# Designing a minibinder for a YlxR domain

How does a small helical protein grip a surface where arginines crowd around nonpolar side chains and exposed backbone? Charged groups need partners or water, whereas nonpolar ones favor burial. This is the problem posed by a site on a YlxR domain-containing protein from the Terrabacteria group.

Target sequence: MKHVPLRMCVACRKRRPKGELLRVVLTEGGFLLDPTGKLPGRGAYVCPDNPDCWTEKKLRRFAGGRAKALSEALMAHLGGKDGQNTHLPAG

Starting binder, 87 residues: GNEEEEDIEIYIRVTDADINDYIRVIRSGSARSYRRFIRRIRRKKRRVVRKYKSAGNRKLAEELEEAFEIYLMVAEENLEDLEEEEQ

Backbone model:
């Protein structure tokens, strides 16, 4: 049987396979995004495919007063994928 | 209004204290530190949630309860990983 550990997204509380989530490491200097999972230390996890999970309000439960900075970092890292949508199919 | 702003300030103060406490736990890296943190957060959750429920601020009590539960889950997940590594 294949073992897949589950972790909770700290924004929406949905539990997902660990490999589907973006790891975030908490340091004295703030939060570091860890997309490869290779930074040392223990982390927490955020959905990388749900923009509702990157809002300051949703992140406040985990990040407190640093929620704005975390939100901005997540949006900068994840939010650029649709920037080239110039014409859609009608023609 | 003013009540919503006060609640946000209380909320941020409580959650920032938990963040700062957890940074020390991560730096220590020991299972004992994680277990102590979890006990502290459970105790704090009961006191703080009761405080704001008794004061009639059910909304803030619920928001803080969810924040405490986030930290309990994160710490418990990391403690499980640490204990498996120590076996």
């Amino acid at each position: 049987m294949k073992h897949v550990p589950l972790r909770m997204c700290v924004a929406c509380r949905k539990r997902r396979p660990k490999g589907e989530l973006l790891r975030v490491v908490l340091t004295e200097g703030g939060f570091l995004l860890d997309p490869t999972g290779k930074l040392p230390g223990r982390g927490a996890y955020v959905c990388p495919d749900n923009p509702d999970c990157w809002t300051e309000k949703k992140l406040r439960r985990f990040a407190g007063g640093r929620a704005k900075a975390l939100s901005e970092a997540l949006m900068a890292h994840l939010g650029g994928k649709d920037g080239q949508n110039t014409h859609l199919p009608a023609g | 209004g003013n009540e919503e702003e006060e609640d946000i300030e209380i909320y941020i103060r409580v959650t920032d204290a938990d963040i700062n406490d957890y940074i020390r736990v991560i730096r220590s890296g020991s299972a004992r530190s994680y277990r102590r943190f979890i006990r502290r957060i459970r105790r704090k959750k009961r006191r703080v949630v009761r405080k704001y429920k008794s004061a009639g601020n059910r909304k803030l009590a619920e928001e803080l309860e969810e924040a405490f539960e986030i930290y309990l889950m994160v710490a418990e997940e990391n403690l499980e990983d640490l204990e498996e590594e120590e076996q």

All structures and binding changes here are a model's predictions rather than observations. Each candidate is compared with the parent sequence, the best design so far. Edits always refer to the binder.

## Candidate 1

Problem: In binder helix 1, Asp16 hydrogen-bonds to the target's Gly65 backbone and Arg27 pairs with target Glu28. In helix 3, Glu69 pairs with target Arg13. What does D16N/R27H/E69D do?

Solution: The candidate ranks lower. Asn16 keeps the hydrogen bond, but both salt bridges disappear, probably because histidine is mostly neutral and aspartate has less reach.

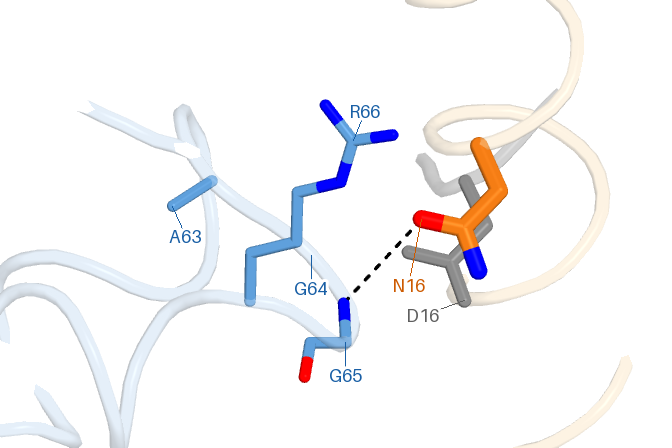
D16N near target Ala63, Gly64, Gly65 and Arg66, with the old side chain gray, the new one orange and the target blue. Throughout, dashed lines are the polar contacts of just the one model drawn; only those that persist from model to model count as bonds in the text.

## Candidate 2

Problem: Binder Arg27 pairs with target Glu28, while Leu82 in helix 3 grazes target Arg42. How does R27K/L82V fare?

Solution: The modelled interface improves, and both edits carry forward. Lys27 preserves the salt bridge, Val82 remains peripheral, and binder Tyr22 gains contact with target Leu26. That extra packing may help, though neither edit can be credited alone.

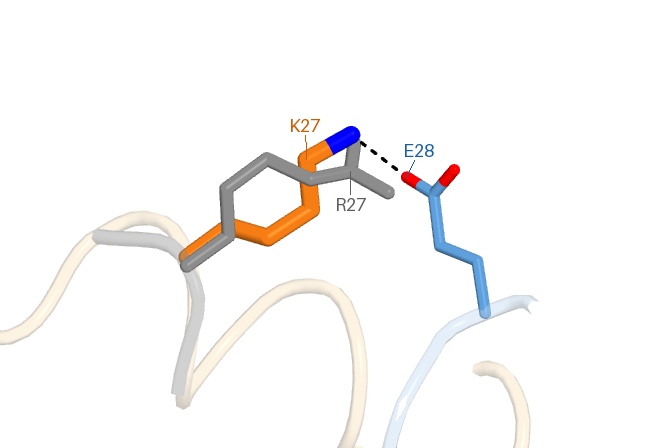
R27K beside target Glu28.

## Candidate 3

Problem: Glu77 in binder helix 3 lies against target Arg7, hydrogen-bonds to the Met8 backbone and pairs with Arg15. Tyr34 in helix 2 brushes target Arg42. What follows from Y34L/E77G?

Solution: It ranks far lower. Gly77 makes only a backbone hydrogen bond to target Arg7, and Leu34 has no lasting contact. Losing glutamate's network, along with glycine's poor helix propensity, plausibly outweighs new contacts with target Arg66.

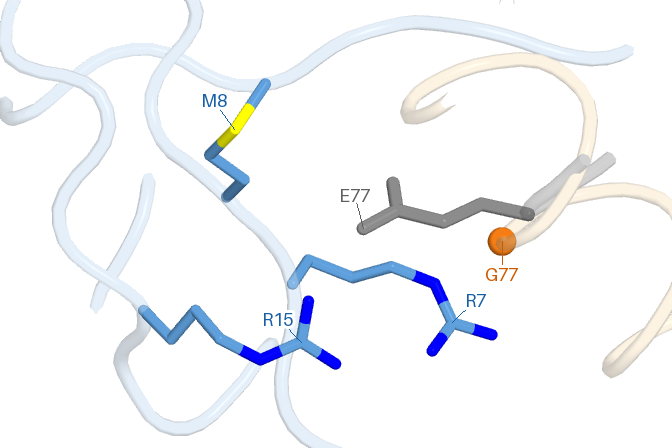
E77G with target Arg7, Met8 and Arg15.

## Candidate 4

Problem: Met73 in binder helix 3 rests on target Met8. What is the effect of M73E?

Solution: The modelled interface deteriorates, although Glu73 still touches target Met8 and adds a salt bridge to Arg15. Drawing a carboxylate out of water beside a nonpolar residue may cost more than the bridge repays.

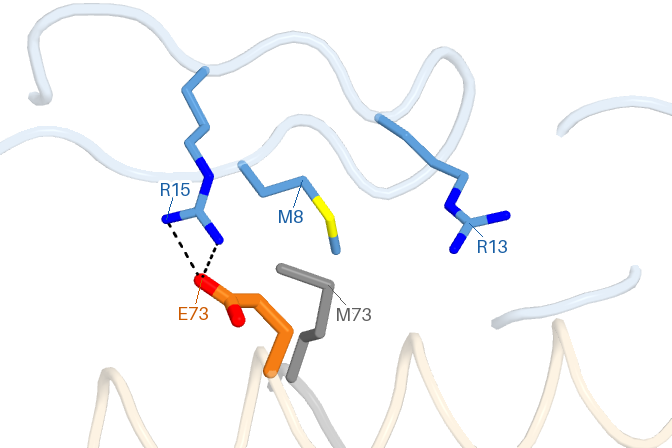
M73E among target Met8, Arg13 and Arg15.

## Candidate 5

Problem: Tyr22 in binder helix 1 contacts target Leu26. In helix 3, Asp81 pairs with target Arg7 and Val82 skims Arg42. Where does Y22K/D81Q/V82E rank?

Solution: Far lower. Lys22 still meets target Leu26, Gln81 hydrogen-bonds to Arg7 and touches Arg42, and Glu82 pairs with Arg42. Binder Glu69, however, loses its bridge to target Arg13. That loss, or lysine's charge beside a leucine, could be responsible.

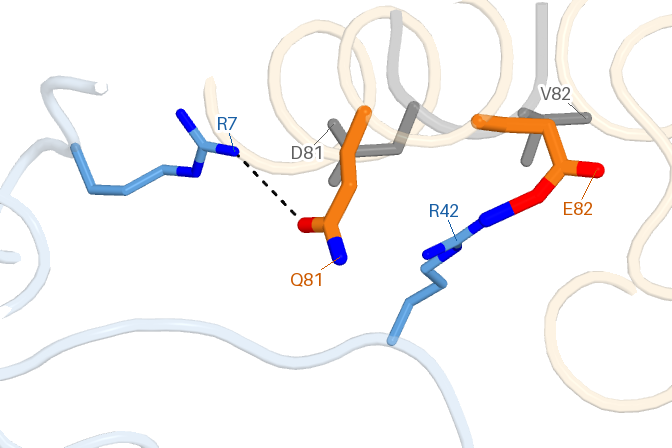
D81Q/V82E with target Arg7 and Arg42.

## Candidate 6

Problem: In binder helix 1, Ile8 has no stable partner and Ile23 touches target Glu28. What happens with I8E/I23L?

Solution: This candidate ranks higher and becomes the parent sequence. Glu8 pairs with target Arg60, and Leu23 spreads across target Leu26, Thr27 and Glu28. Either gain may offset binder Tyr22 losing contact with target Leu26.

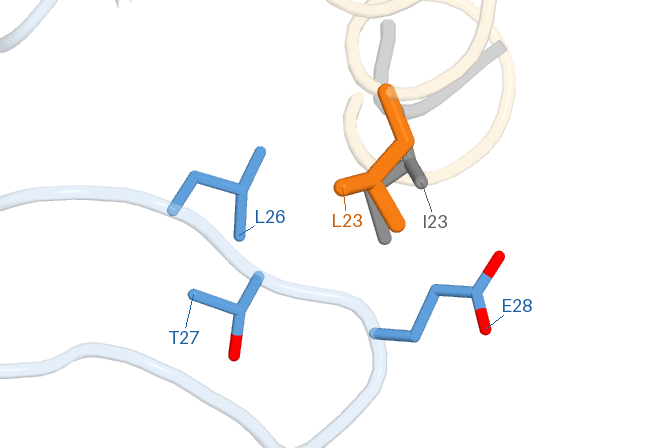
I23L against target Leu26, Thr27 and Glu28.

## Candidate 7

Problem: Binder Asp81 forms a salt bridge with target Arg7. What does D81Q do by itself?

Solution: The ranking is essentially unchanged, so the parent sequence stays. Gln81 only brushes target Arg7 and Arg42, suggesting that this bridge is dispensable and that candidate 5 suffered mainly from its other edits.

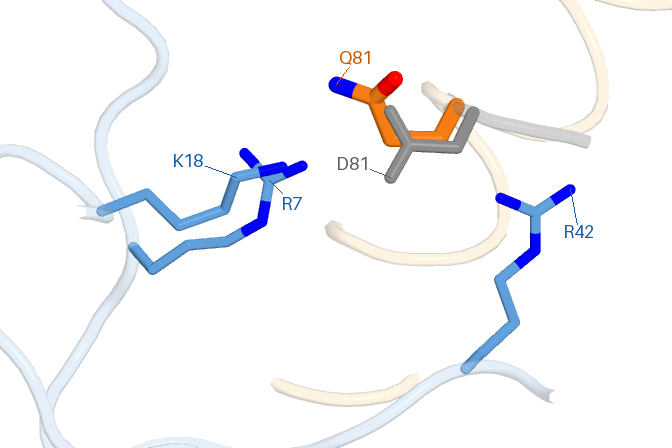
D81Q near target Arg7, Lys18 and Arg42.

## Candidate 8

Problem: Thr15 in binder helix 1 makes slight contact with target Gly64. How does T15V compare?

Solution: The modelled interface improves, and the edit is kept. Val15 settles against target Gly64, although binder Lys27 stops packing against target Glu28. Replacing a hydroxyl with a methyl preserves the shape and probably makes burial easier.

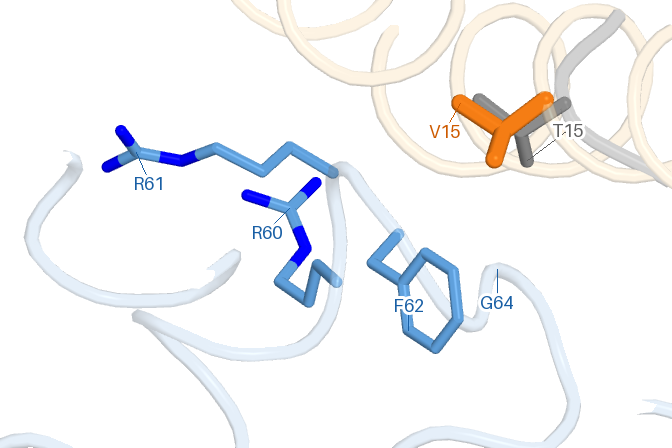
T15V with target Arg60, Arg61, Phe62 and Gly64.

## Candidate 9

Problem: Binder Val15 meets target Gly64, Leu23 covers target Leu26 through Glu28, and Val74 in helix 3 touches target Ala44. What comes of V15D/L23W/V74Y?

Solution: The candidate ranks far lower. No reliable binding pose emerges, so its contacts cannot be read. A buried charge or crowding by the two rings is a possible cause.

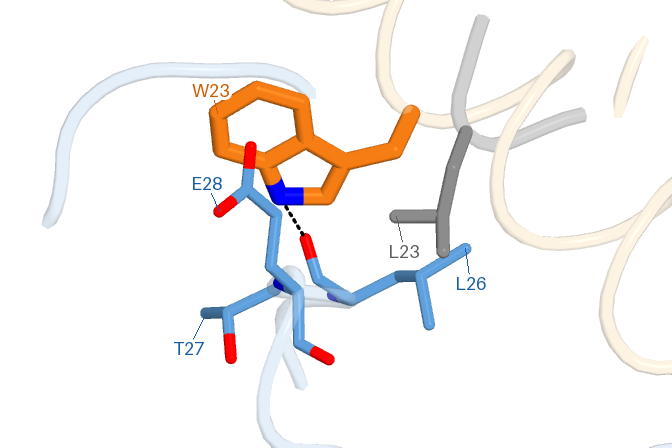
L23W with target Leu26, Thr27 and Glu28.

## Candidate 10

Problem: Ala67 in binder helix 3 sits against target Arg61. What does A67L change?

Solution: It ranks lower. Leu67 hardly reaches target Arg61, and binder Tyr11 loses its hydrogen bond to that residue's backbone. The larger side chain seems to disturb a close fit.

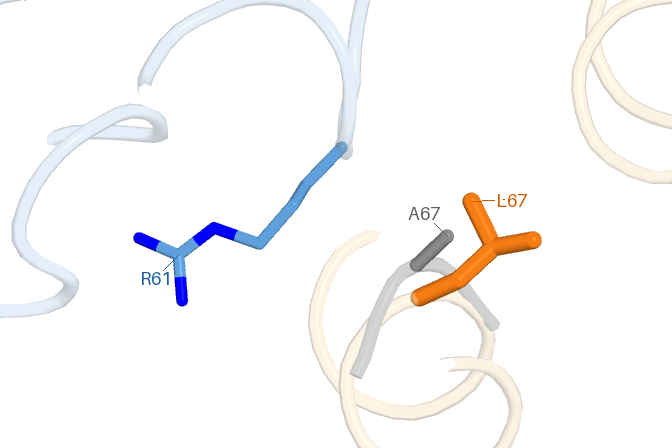
A67L beside target Arg61.

## Candidate 11

Problem: Binder Tyr34 grazes target Arg42, Val74 touches target Ala44, and Glu77 engages target Arg7, Met8 and Arg15. How does Y34F/V74E/E77M perform?

Solution: The modelled interface deteriorates sharply. Phe34 remains marginal, Glu74 meets target Val10, and Met77 lies on target Arg7 and Met8 without glutamate's polar bonds. Binder Asn78 also loses its hydrogen bond to target Gly43. Charge and nonpolar surface appear to be misplaced.

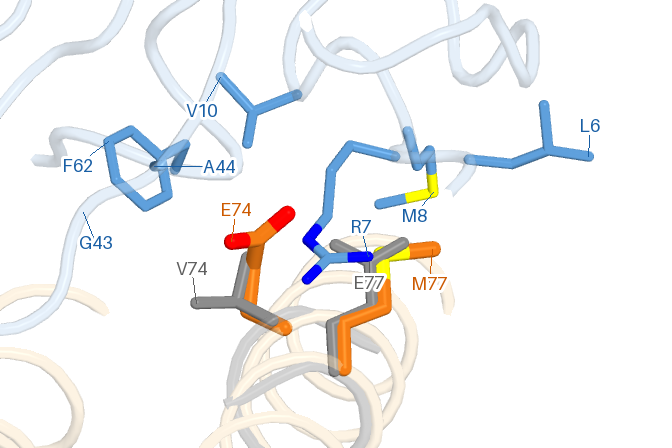
V74E/E77M with target Arg7, Met8, Val10 and Ala44.

## Candidate 12

Problem: Binder Leu23 covers target Leu26 through Glu28. In helix 3, Glu66 pairs with target Arg61 and Val74 contacts Ala44. What results from L23K/E66K/V74F?

Solution: A far lower rank. Lys23 approaches target Arg66 and Lys66 approaches target Arg61, so repulsion is likely. Phe74 contacts target Gly43, Ala44 and Phe62, but may crowd binder Asn78, which again loses its backbone partner.

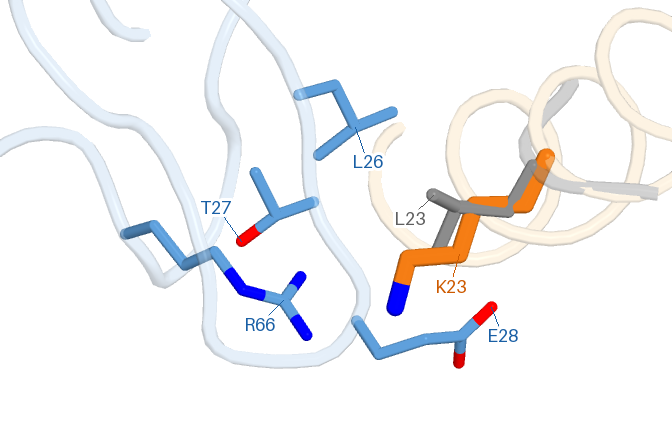
L23K near target Leu26, Thr27, Glu28 and Arg66.

## Candidate 13

Problem: In binder helix 3, Ala67 touches target Arg61, and Ile70 nestles among target Met8, Val10, Arg13, Arg61 and Phe62. Tyr71 rests on target Phe62 and hydrogen-bonds to its backbone. What does A67S/I70Q/Y71Q yield?

Solution: The modelled interface deteriorates. Ser67 hydrogen-bonds to target Arg61, Gln70 to Arg13, and Gln71 to the Arg61 and Phe62 backbone. These bonds apparently cannot replace the reduced nonpolar packing and binder Glu66's lost salt bridge.

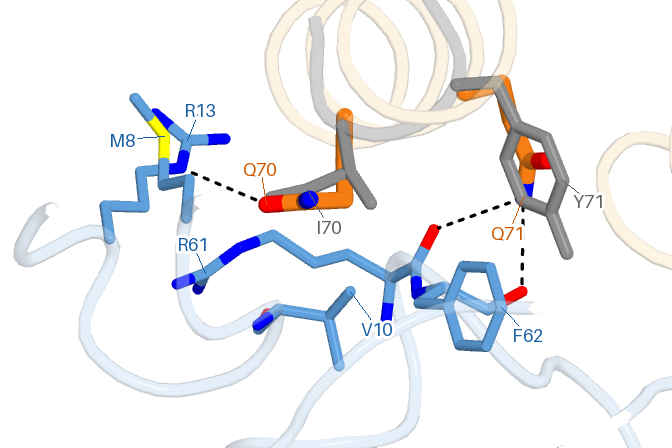
I70Q/Y71Q with target Met8, Val10, Arg13, Arg61 and Phe62.

## Candidate 14

Problem: Binder Glu8 pairs with target Arg60. How does E8D rank?

Solution: About level with the parent sequence, which is retained. Asp8 keeps the salt bridge, so charge seems to matter more than length here.

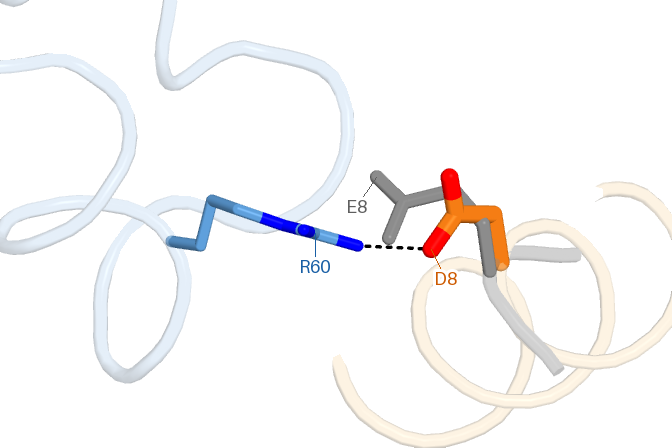
E8D beside target Arg60.

## Candidate 15

Problem: Ile19 in binder helix 1 contacts target Leu26 and Ala63. Asn78 in helix 3 touches target Arg42 and hydrogen-bonds to the Gly43 backbone. What happens with I19W/N78L?

Solution: It ranks far lower. Trp19 reaches target Leu26, Gly30, Phe31 and Arg66 and hydrogen-bonds to the Thr27 backbone. Leu78 keeps only the contact with target Arg42. The lost hydrogen bond or tryptophan's bulk may outweigh the added contacts.

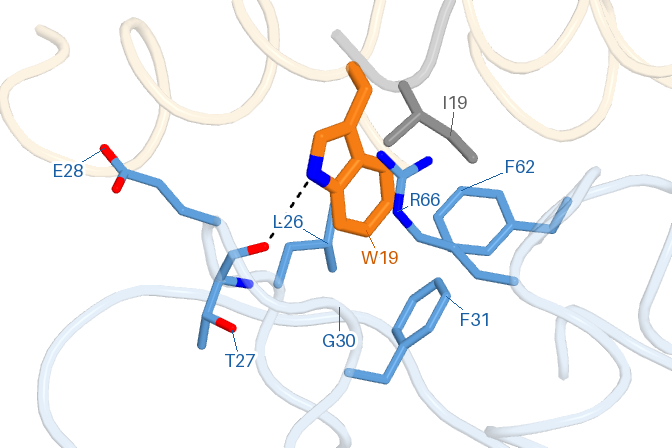
I19W among target Leu26, Thr27, Gly30, Phe31 and Arg66.

## Candidate 16

Problem: Tyr11 in binder helix 1 lies along target Arg60 and Arg61, hydrogen-bonding to the latter's backbone. Binder Ile19 contacts target Leu26 and Ala63, while Lys51 in helix 2 has no regular partner. How does Y11F/I19L/K51R fare?

Solution: The candidate ranks higher, and all three edits are adopted. Phe11 keeps the packing without the hydrogen bond, Leu19 shifts to target Phe31, and Arg51 stays unengaged. Binder Tyr22 and Ile26 gain contacts with target Leu26 and Arg42, respectively, while Ile12 and Val74 each lose one. Repacking may explain the gain, but no edit is isolated.

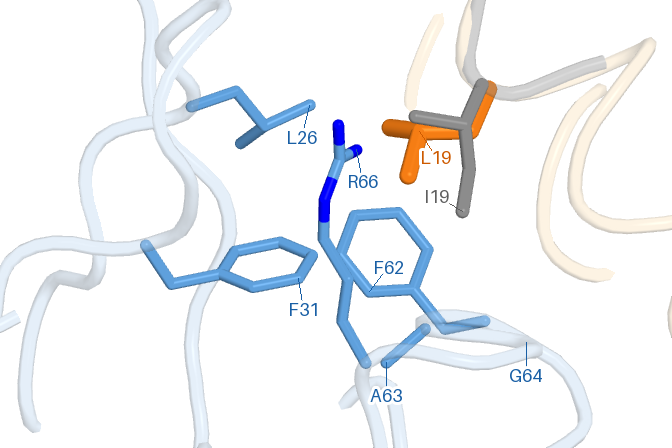
I19L with target Leu26, Phe31 and Ala63.

## Candidate 17

Problem: Arg36 in binder helix 2 has no persistent contact, and Met73 rests on target Met8. What is the effect of R36N/M73T?

Solution: The ranking holds about steady, and neither edit is kept. Asn36 remains unengaged and Thr73 still touches target Met8. Alongside M73E, this suggests that the position tolerates a smaller neutral residue better than an acid.

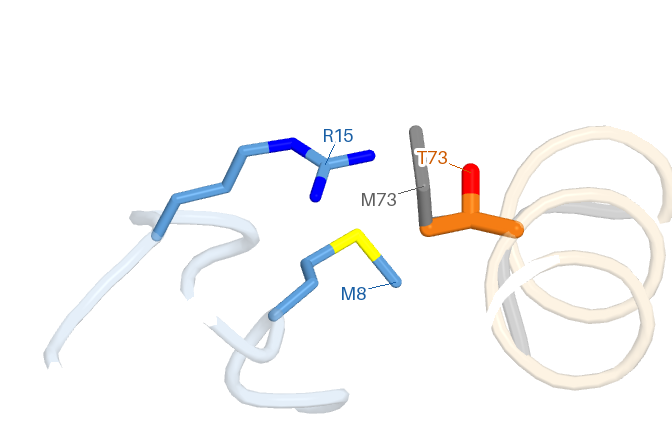
M73T near target Met8 and Arg15.

## What the target asks of a binder

Candidate 16 is the best overall. It carries I8E/Y11F/T15V/I19L/I23L/R27K/K51R/L82V and ranks far higher than the start, with a confidently predicted interface.

Final sequence: GNEEEEDEEIFIRVVDADLNDYLRVIKSGSARSYRRFIRRIRRKKRRVVRRYKSAGNRKLAEELEEAFEIYLMVAEENLEDVEEEEQ

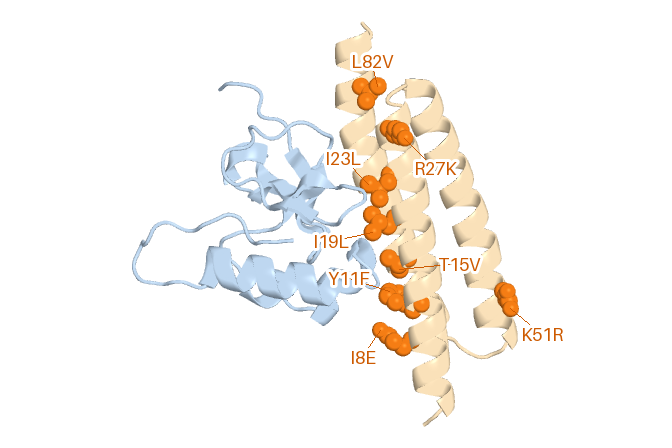
The final complex, with the target pale blue, the binder pale orange and side chains that differ from the start as orange spheres.

The predictions favor nonpolar packing from binder helix 1: an aromatic ring at 11 along target Arg60 and Arg61, valine at 15 against Gly64, and leucines at 19 and 23 against Phe31 and Leu26. In helix 3, they favor a small residue at 67, Ile70 and Tyr71 around target Phe62, and a neutral residue at 73.

They also favor acids at binder positions 8, 66, 69 and 77, facing target Arg60, Arg61, Arg13 and Arg15, respectively. Binder Glu77 and Asn78 add hydrogen bonds to the target backbone. Much of this evidence comes from combined edits, so individual contributions remain uncertain.

Designs rank lower when they put lysines near the target's arginines, charges on nonpolar patches, or large rings at binder positions 19, 23 or 74. An extra salt bridge or hydrogen bond does not by itself assure stronger predicted binding.